# Substitutions in a minibinder against a DUF4399 domain-containing protein

The target is a DUF4399 domain-containing protein from Nitrospinota.

Target sequence: MEPKVTITEPANKAKIFSPVKVCMEVGGITVEPAKKGVNPGKGHHHILFSSLPVDLSQPIGKAEIHMGGGSACQTFELDPSRHVIIALFADGKHIPIKPIVTDRVMITVK

Starting binder sequence: MSKIYYVFMASSASKKKIRKIARKASKRISKIVKKKLPGYDFELKVVIFQDPDDPKDYVLQIYLDLEPK

Structure prediction before any mutation:
Amino acid sequence: MEPKVTITEPANKAKIFSPVKVCMEVGGITVEPAKKGVNPGKGHHHILFSSLPVDLSQPIGKAEIHMGGGSACQTFELDPSRHVIIALFADGKHIPIKPIVTDRVMITVK
Amino acid sequence: MSKIYYVFMASSASKKKIRKIARKASKRISKIVKKKLPGYDFELKVVIFQDPDDPKDYVLQIYLDLEPK
């Protein structure tokens, strides 16, 4: 099974009010806490509200939302605007899994 | 095509303080972008959430969405 992450909530192109709950699911890989280290086929979720980093060989920056405890959901207060939400899967050292395991939705917050 | 940059971070146990910081930082950033990047349209995007590793703290992130005119 090919490694995959999917943003299950919110739906792409959703028009919703803040706060926004963001949830993700995986296939072909396993979610585990970052403290378990770097293990093949395992990692944890990251959520980005920015464009993807240019250099994916480096750890995802501290500014990105690290879900290092292995949770699959996080709630955000977002201002009324269009928002791009990126899910990015990375190992216990916060380095993105390769080939890249990512998903993207765009929403409008009312 | 627009690009979205992470440009500001703050944290505080006080949500009221975080909202105040958000307003002040947004004004300052908007002023700088208008002066330094007049060839761009822009929008600031404000994100507030509880720190997953320390839930008593609120985290503020501000993103700059730039698009050439």

All structures and binding outcomes here are computed predictions, not measurements.

## L44->F + V47->F

With L44->F + V47->F, the candidate ranks far lower than the starting design, which remains the current lead. Binder V47, on strand 2, originally rests against target F49, F76 and L78, while binder L44 only grazes target D79. The candidate cannot be placed reliably on the target. A ring at position 47 may overfill that hydrophobic patch, though the two substitutions cannot be judged separately.

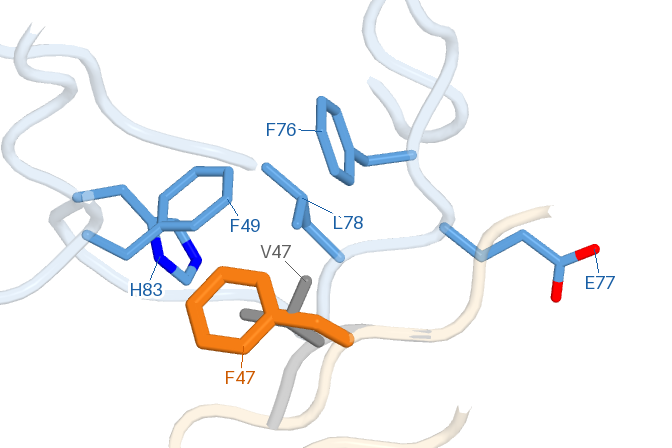
Binder V47->F, with the old side chain in gray and the new in orange, beside target F49, F76 and L78 in blue. In every panel, a dashed line is a polar contact in that particular model; the text goes by what most predictions agree on, which may be fewer bonds.

## Y6->F + V47->I + I48->A

Y6->F + V47->I + I48->A is predicted to bind much worse than the current lead. In the lead, binder Y6 lies against target A63, and binder I48 pairs its backbone with target E77. No dependable complex emerges for the candidate. Extra bulk at 47 or alanine's weaker preference for strands could disturb the pairing.

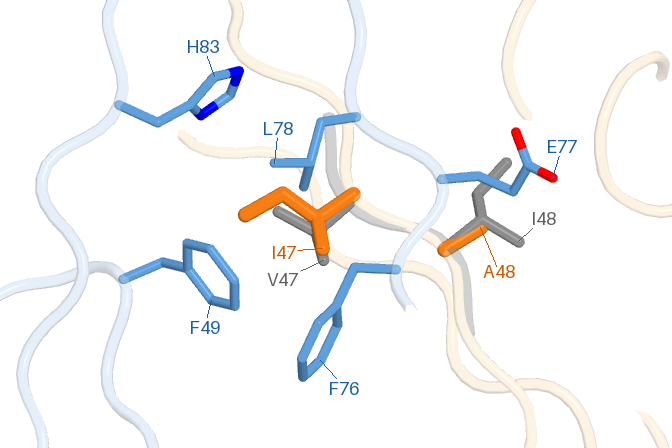
Binder V47->I + I48->A with target F49, F76, E77 and L78.

## K15->F + K45->L

The K15->F + K45->L candidate heavily underperforms the current lead in silico. Binder K15, on helix 1, starts with a salt bridge to target E77. Binder K45, on strand 2, hydrogen-bonds to the backbone of target R82 and leans on target H83. Neither hydrophobic replacement can supply those polar interactions, but the new binding mode is too uncertain to interpret.

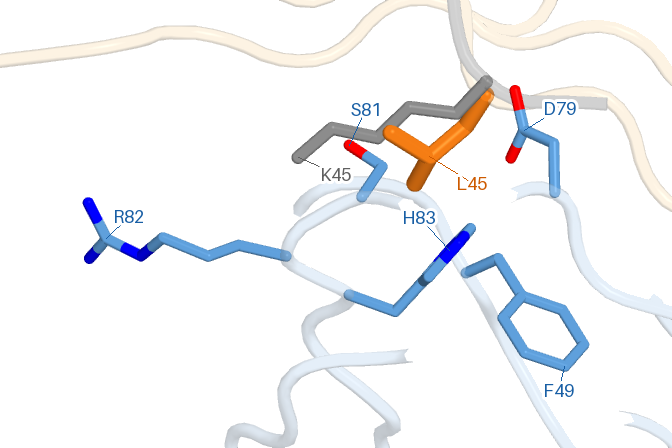
Binder K45->L, overlaid on the earlier design's pose, with target S81, R82 and H83.

## I4->T + F49->M

I4->T + F49->M ranks lower than the current lead. On binder strand 1, T4 still meets target S50 but lacks the backbone hydrogen bonding of I4 to target S51. Binder M49 touches target I65 and F76, as the phenylalanine does, while binder V46 loses its packing against target D79. Flexible methionine may fill this site less well than a ring, although either substitution could be responsible.

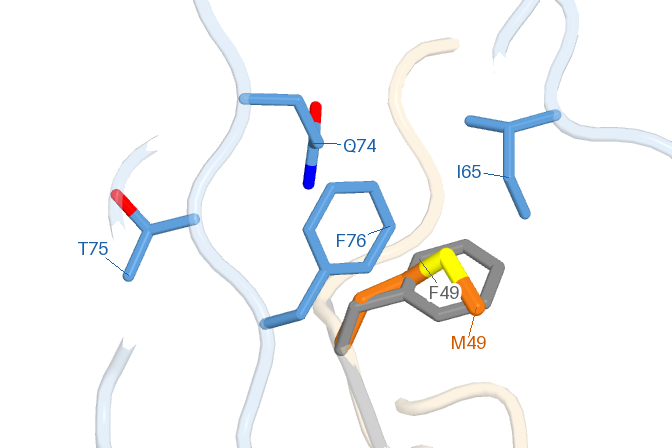
Binder F49->M beside target I65 and F76.

## K45->L + I48->Y

K45->L + I48->Y is predicted to bind more weakly than the current lead. Binder L45 keeps contact with target H83 but gives up the hydrogen bond to target R82. Binder Y48 preserves the backbone pairing with target E77 and adds packing there, which may not offset the lost bond. Since leucine at 45 permits a defined complex here, suspicion for the earlier, larger drop shifts toward K15->F.

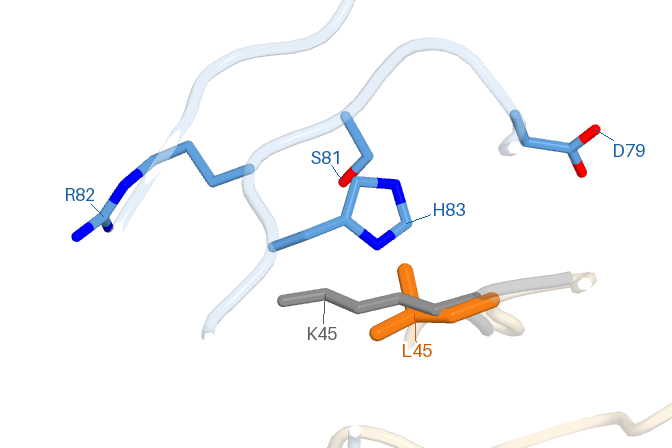
Binder K45->L with target D79, S81, R82 and H83.

## K15->L + D53->E

K15->L + D53->E outperforms the starting design in silico and becomes the current lead. Binder L15 only brushes target E77, so the lysine's salt bridge appears dispensable, perhaps because binder R19 also pairs with that glutamate. In a binder loop, the longer E53 just reaches target H66 and G68, where D53 has no lasting contact. Binder I4 also loses its backbone bonding to target S51. These contacts do not readily explain the gain.

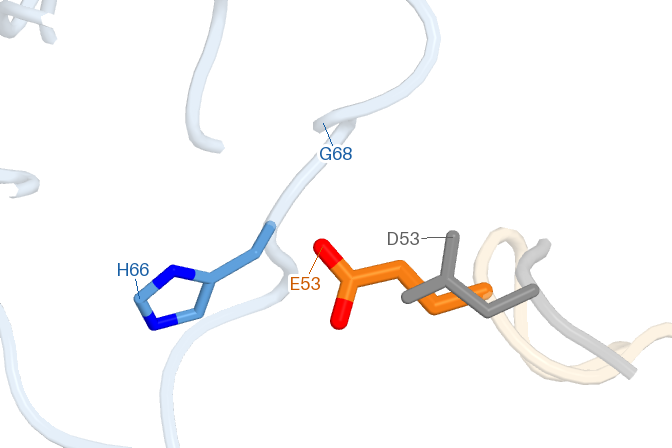
Binder D53->E near target H66 and G68.

## F49->Y + Q50->S

The F49->Y + Q50->S pair is predicted to bind worse than the current lead. Binder Y49 retains the packing against target I65 and F76, and binder S50 retains the backbone hydrogen bond to target Q74. A hydroxyl could be mildly costly in such nonpolar surroundings, but the unchanged contacts leave the cause open.

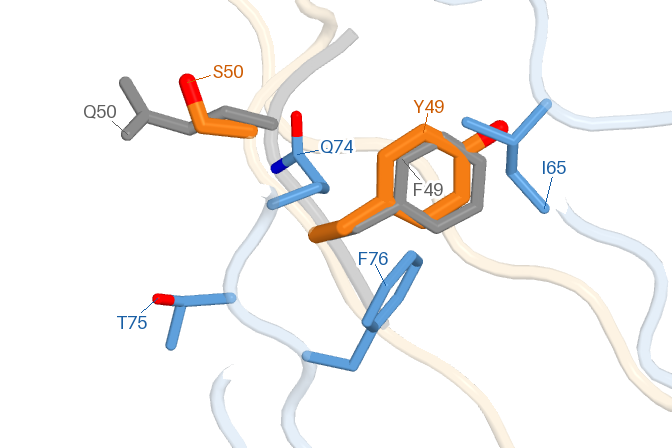
Binder F49->Y + Q50->S with target I65, Q74 and F76.

## M1->D + I21->K + K45->R

M1->D + I21->K + K45->R is predicted to bind more tightly than the current lead, and all three substitutions are carried forward. Binder positions 1 and 21 make no persistent target contact before or after. Binder R45 still lies against target H83, but its hydrogen bond moves from the backbone of target R82 to that of target F49. Arginine's reach and multiple donors plausibly suit this site, though the other substitutions may contribute.

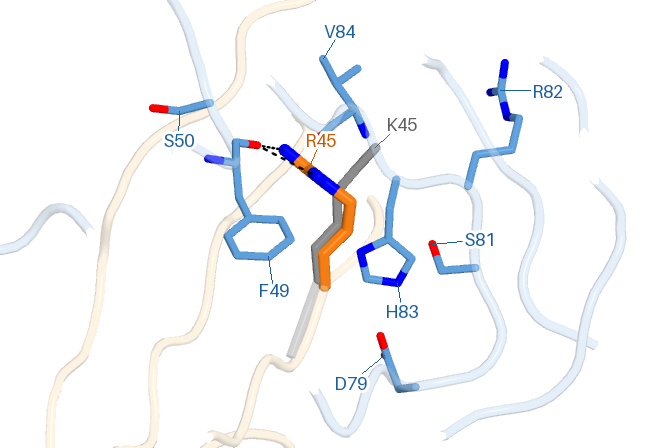
Binder K45->R with target F49, R82 and H83.

## I18->L + E43->V + F49->Y

I18->L + E43->V + F49->Y ranks about level with the current lead and is not kept. Binder position 18 stays off the interface. Binder V43 merely skims target S81, to which E43 hydrogen-bonds, and binder Y49 keeps the contacts with target I65 and F76. Both the tyrosine and the missing bond seem tolerable in this combination, though opposing effects could be cancelling.

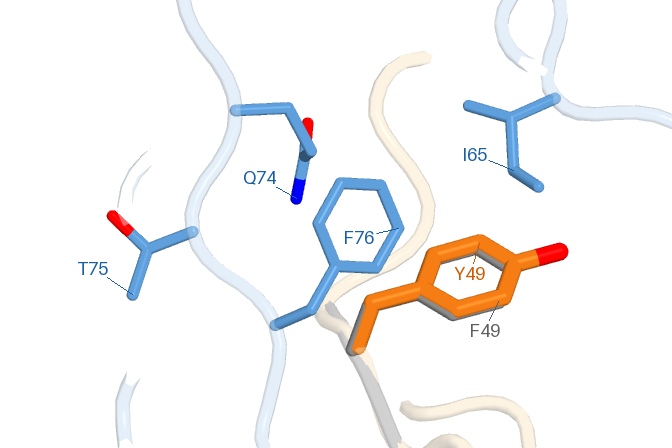
Binder F49->Y beside target I65 and F76.

## A13->K + I18->L

In silico, A13->K + I18->L underperforms the current lead. Neither binder position, in a loop and helix 1 respectively, engages the target before or after. Yet binder I4, Y6 and I48 lose the packing they make in the lead against target S50, A63 and E77, respectively. This suggests an indirect shift in how the binder's sheet sits.

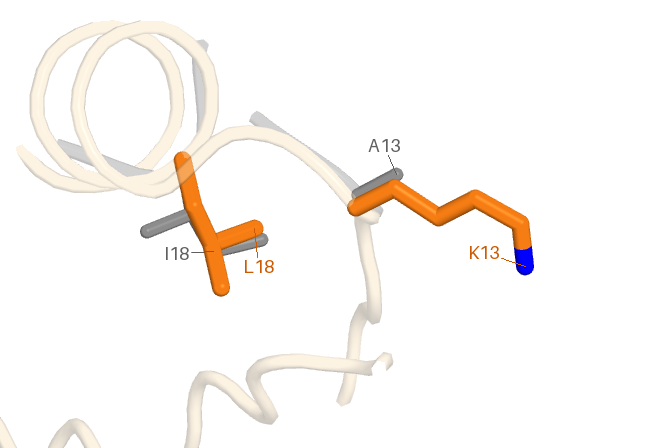
Binder A13->K + I18->L, with no target residue near enough to draw.

## A10->S + K16->E

Predicted binding is essentially unchanged by A10->S + K16->E, so the current lead stands. Binder position 10 on strand 1 and position 16 on helix 1 have no sustained target contact in either design, which may be why even a charge reversal matters little.

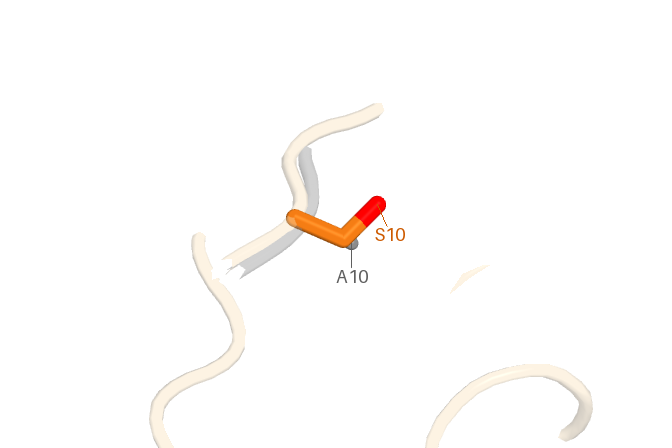
Binder A10->S, with no target residue within drawing range.

## Y6->W + L15->F + F49->H

Y6->W + L15->F + F49->H ranks far lower than the current lead. No trustworthy placement is found, so the new contacts are unknown. Tryptophan might crowd target A63, which binder Y6 touches, and histidine is a more polar partner for target I65 and F76 than binder F49. Binder L15 hardly reaches target E77, yet both candidates with phenylalanine there drop steeply, each alongside other changes.

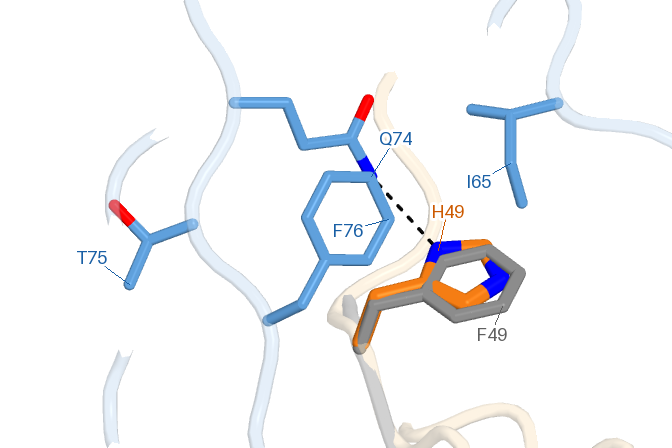
Binder F49->H next to target I65 and F76.

## M9->I + F49->Y

M9->I + F49->Y is predicted to bind far more weakly than the current lead. Binder M9, on strand 1, has no stable target contact, whereas binder F49 covers target I65 and F76. The candidate yields no reliable complex. Earlier candidates with Y49 do, so branched isoleucine at 9 is the likelier cause, perhaps through the binder's own fold.

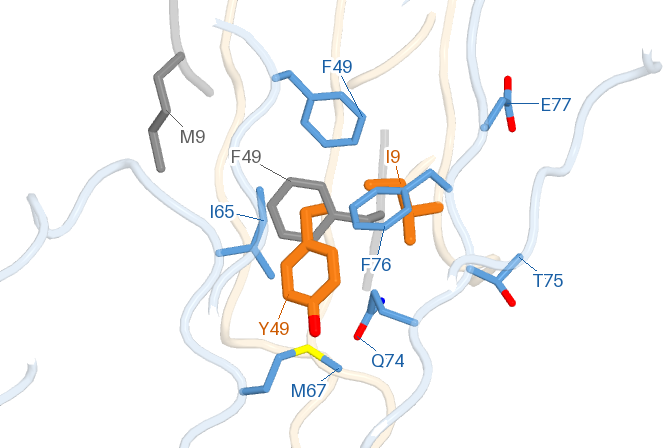
Binder M9->I + F49->Y, superimposed on the earlier design's pose, with target I65, M67 and F76.

## R19->L + V46->G + E53->D

R19->L + V46->G + E53->D underperforms the current lead in silico by a wide margin. Binder L19 loses the arginine's salt bridge to target E77. Binder G46 keeps its backbone bonds to target D79 but has no side chain to pack there, and binder D53 loses the faint contact with target H66 and G68. A new hydrogen bond from binder R45 to target H83 does not compensate. The lost charge pairing and a floppier strand 2 are both plausible causes.

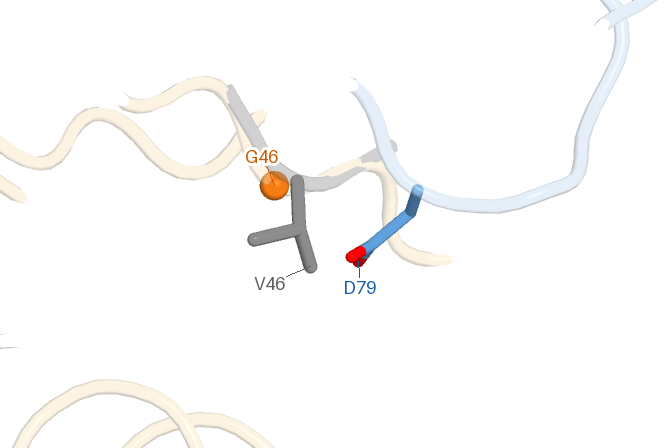
Binder V46->G beside target D79.

## E43->H + Q50->R + Y63->F

With E43->H + Q50->R + Y63->F, the design is predicted to bind much worse than the current lead. Binder H43 keeps a hydrogen bond to target S81 and adds packing, while binder R50 keeps the backbone bond to target Q74. On strand 3, binder F63 still meets target F49 and S50. The loss of binder I48's packing against target E77 hardly accounts for so large a drop.

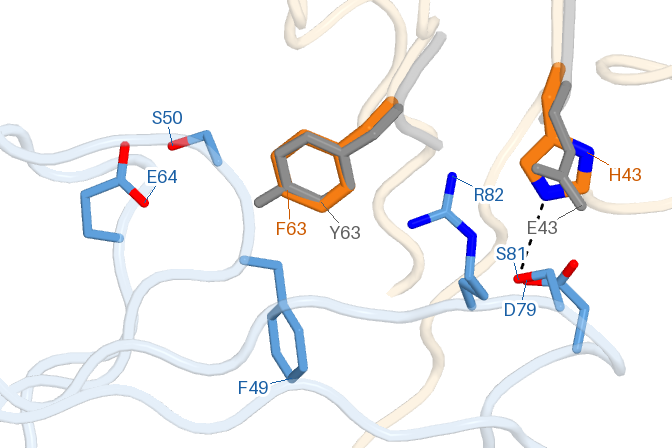
Binder E43->H + Y63->F with target F49, S50 and S81.

## Y6->V + I48->L + Q61->I

The Y6->V + I48->L + Q61->I candidate ranks lower than the current lead. Binder V6 and L48 preserve the contacts with target A63 and E77, respectively. On strand 3, binder Q61 hydrogen-bonds to the backbone of target A63, whereas I61 only grazes target A63 and I65. Removing that polar partner may be the cost, though it is not tested alone.

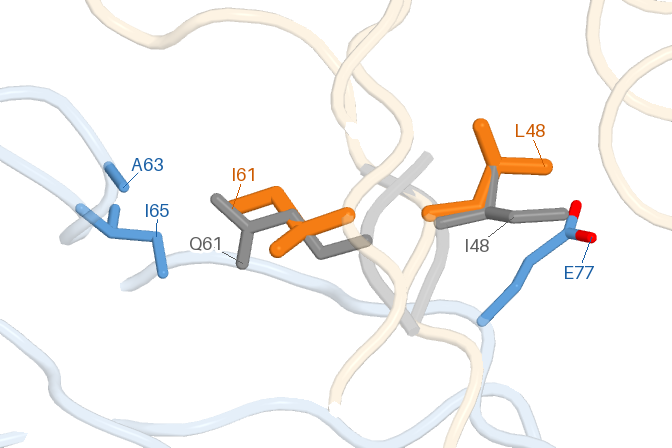
Binder I48->L + Q61->I with target A63, I65 and E77.

## L44->K + I48->Y + Y63->I

L44->K + I48->Y + Y63->I is predicted to bind much more weakly than the current lead. Binder K44 turns a glancing contact with target S81 into a backbone hydrogen bond, and binder Y48 maintains the contacts with target E77. Binder I63 keeps target F49 but loses target S50, which binder Y5 now touches. Binder I4 and Y6 lose their packing, and binder E43 its bond to target S81. The sheet may be settling differently without the ring at 63.

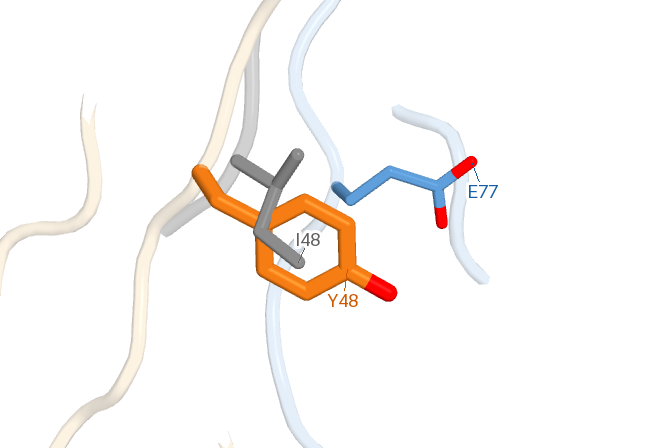
Binder I48->Y beside target E77.

## Final design: M1->D + K15->L + I21->K + K45->R + D53->E

The best design overall carries these five substitutions, ranks higher than the start and has a confidently predicted interface.

Final sequence: DSKIYYVFMASSASLKKIRKKARKASKRISKIVKKKLPGYDFELRVVIFQDPEDPKDYVLQIYLDLEPK

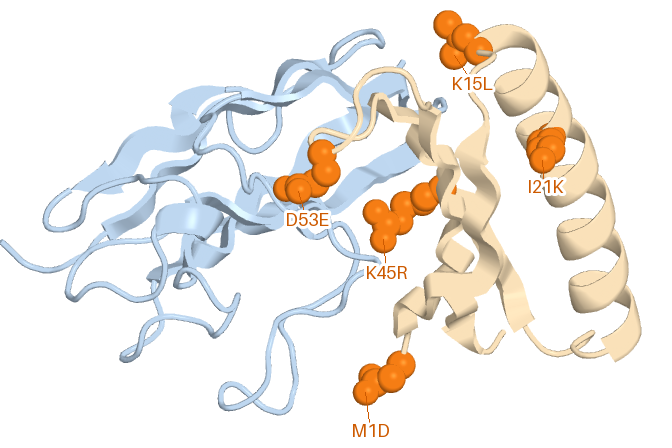
The final complex, with the target pale blue, the binder pale orange and side chains that differ from the start as orange spheres.

## What the predictions favor

The predictions favor a binder whose strand 2 runs along the target's edge, with the backbones of binder V46, I48 and Q50 bonded to target D79, E77 and Q74. They favor compact, hydrophobic binder V47 against target F49, F76 and L78, and a nonpolar ring at binder 49 against target I65 and F76. Binder I4, Y6, P52 and Y63 extend the packing.

Around this core, the preferred binder side chains are polar: R19 to pair with target E77, a long donor such as R45 beside target H83, and Q61 for the backbone of target A63. The salt bridge from binder 15 appears optional, as may be the hydrogen bond from binder 43.

Because every candidate combines substitutions, the cautions are tentative. The predictions disfavor binders with larger residues at 47, glycine at 46 or alanine at 48, phenylalanine at 15, hydrophobic replacements at 19, 45 or 61, or loss of tyrosine at 6 or 63. Positions off the interface, such as binder 9 and 13, also warrant care, since they may influence how the sheet meets the target.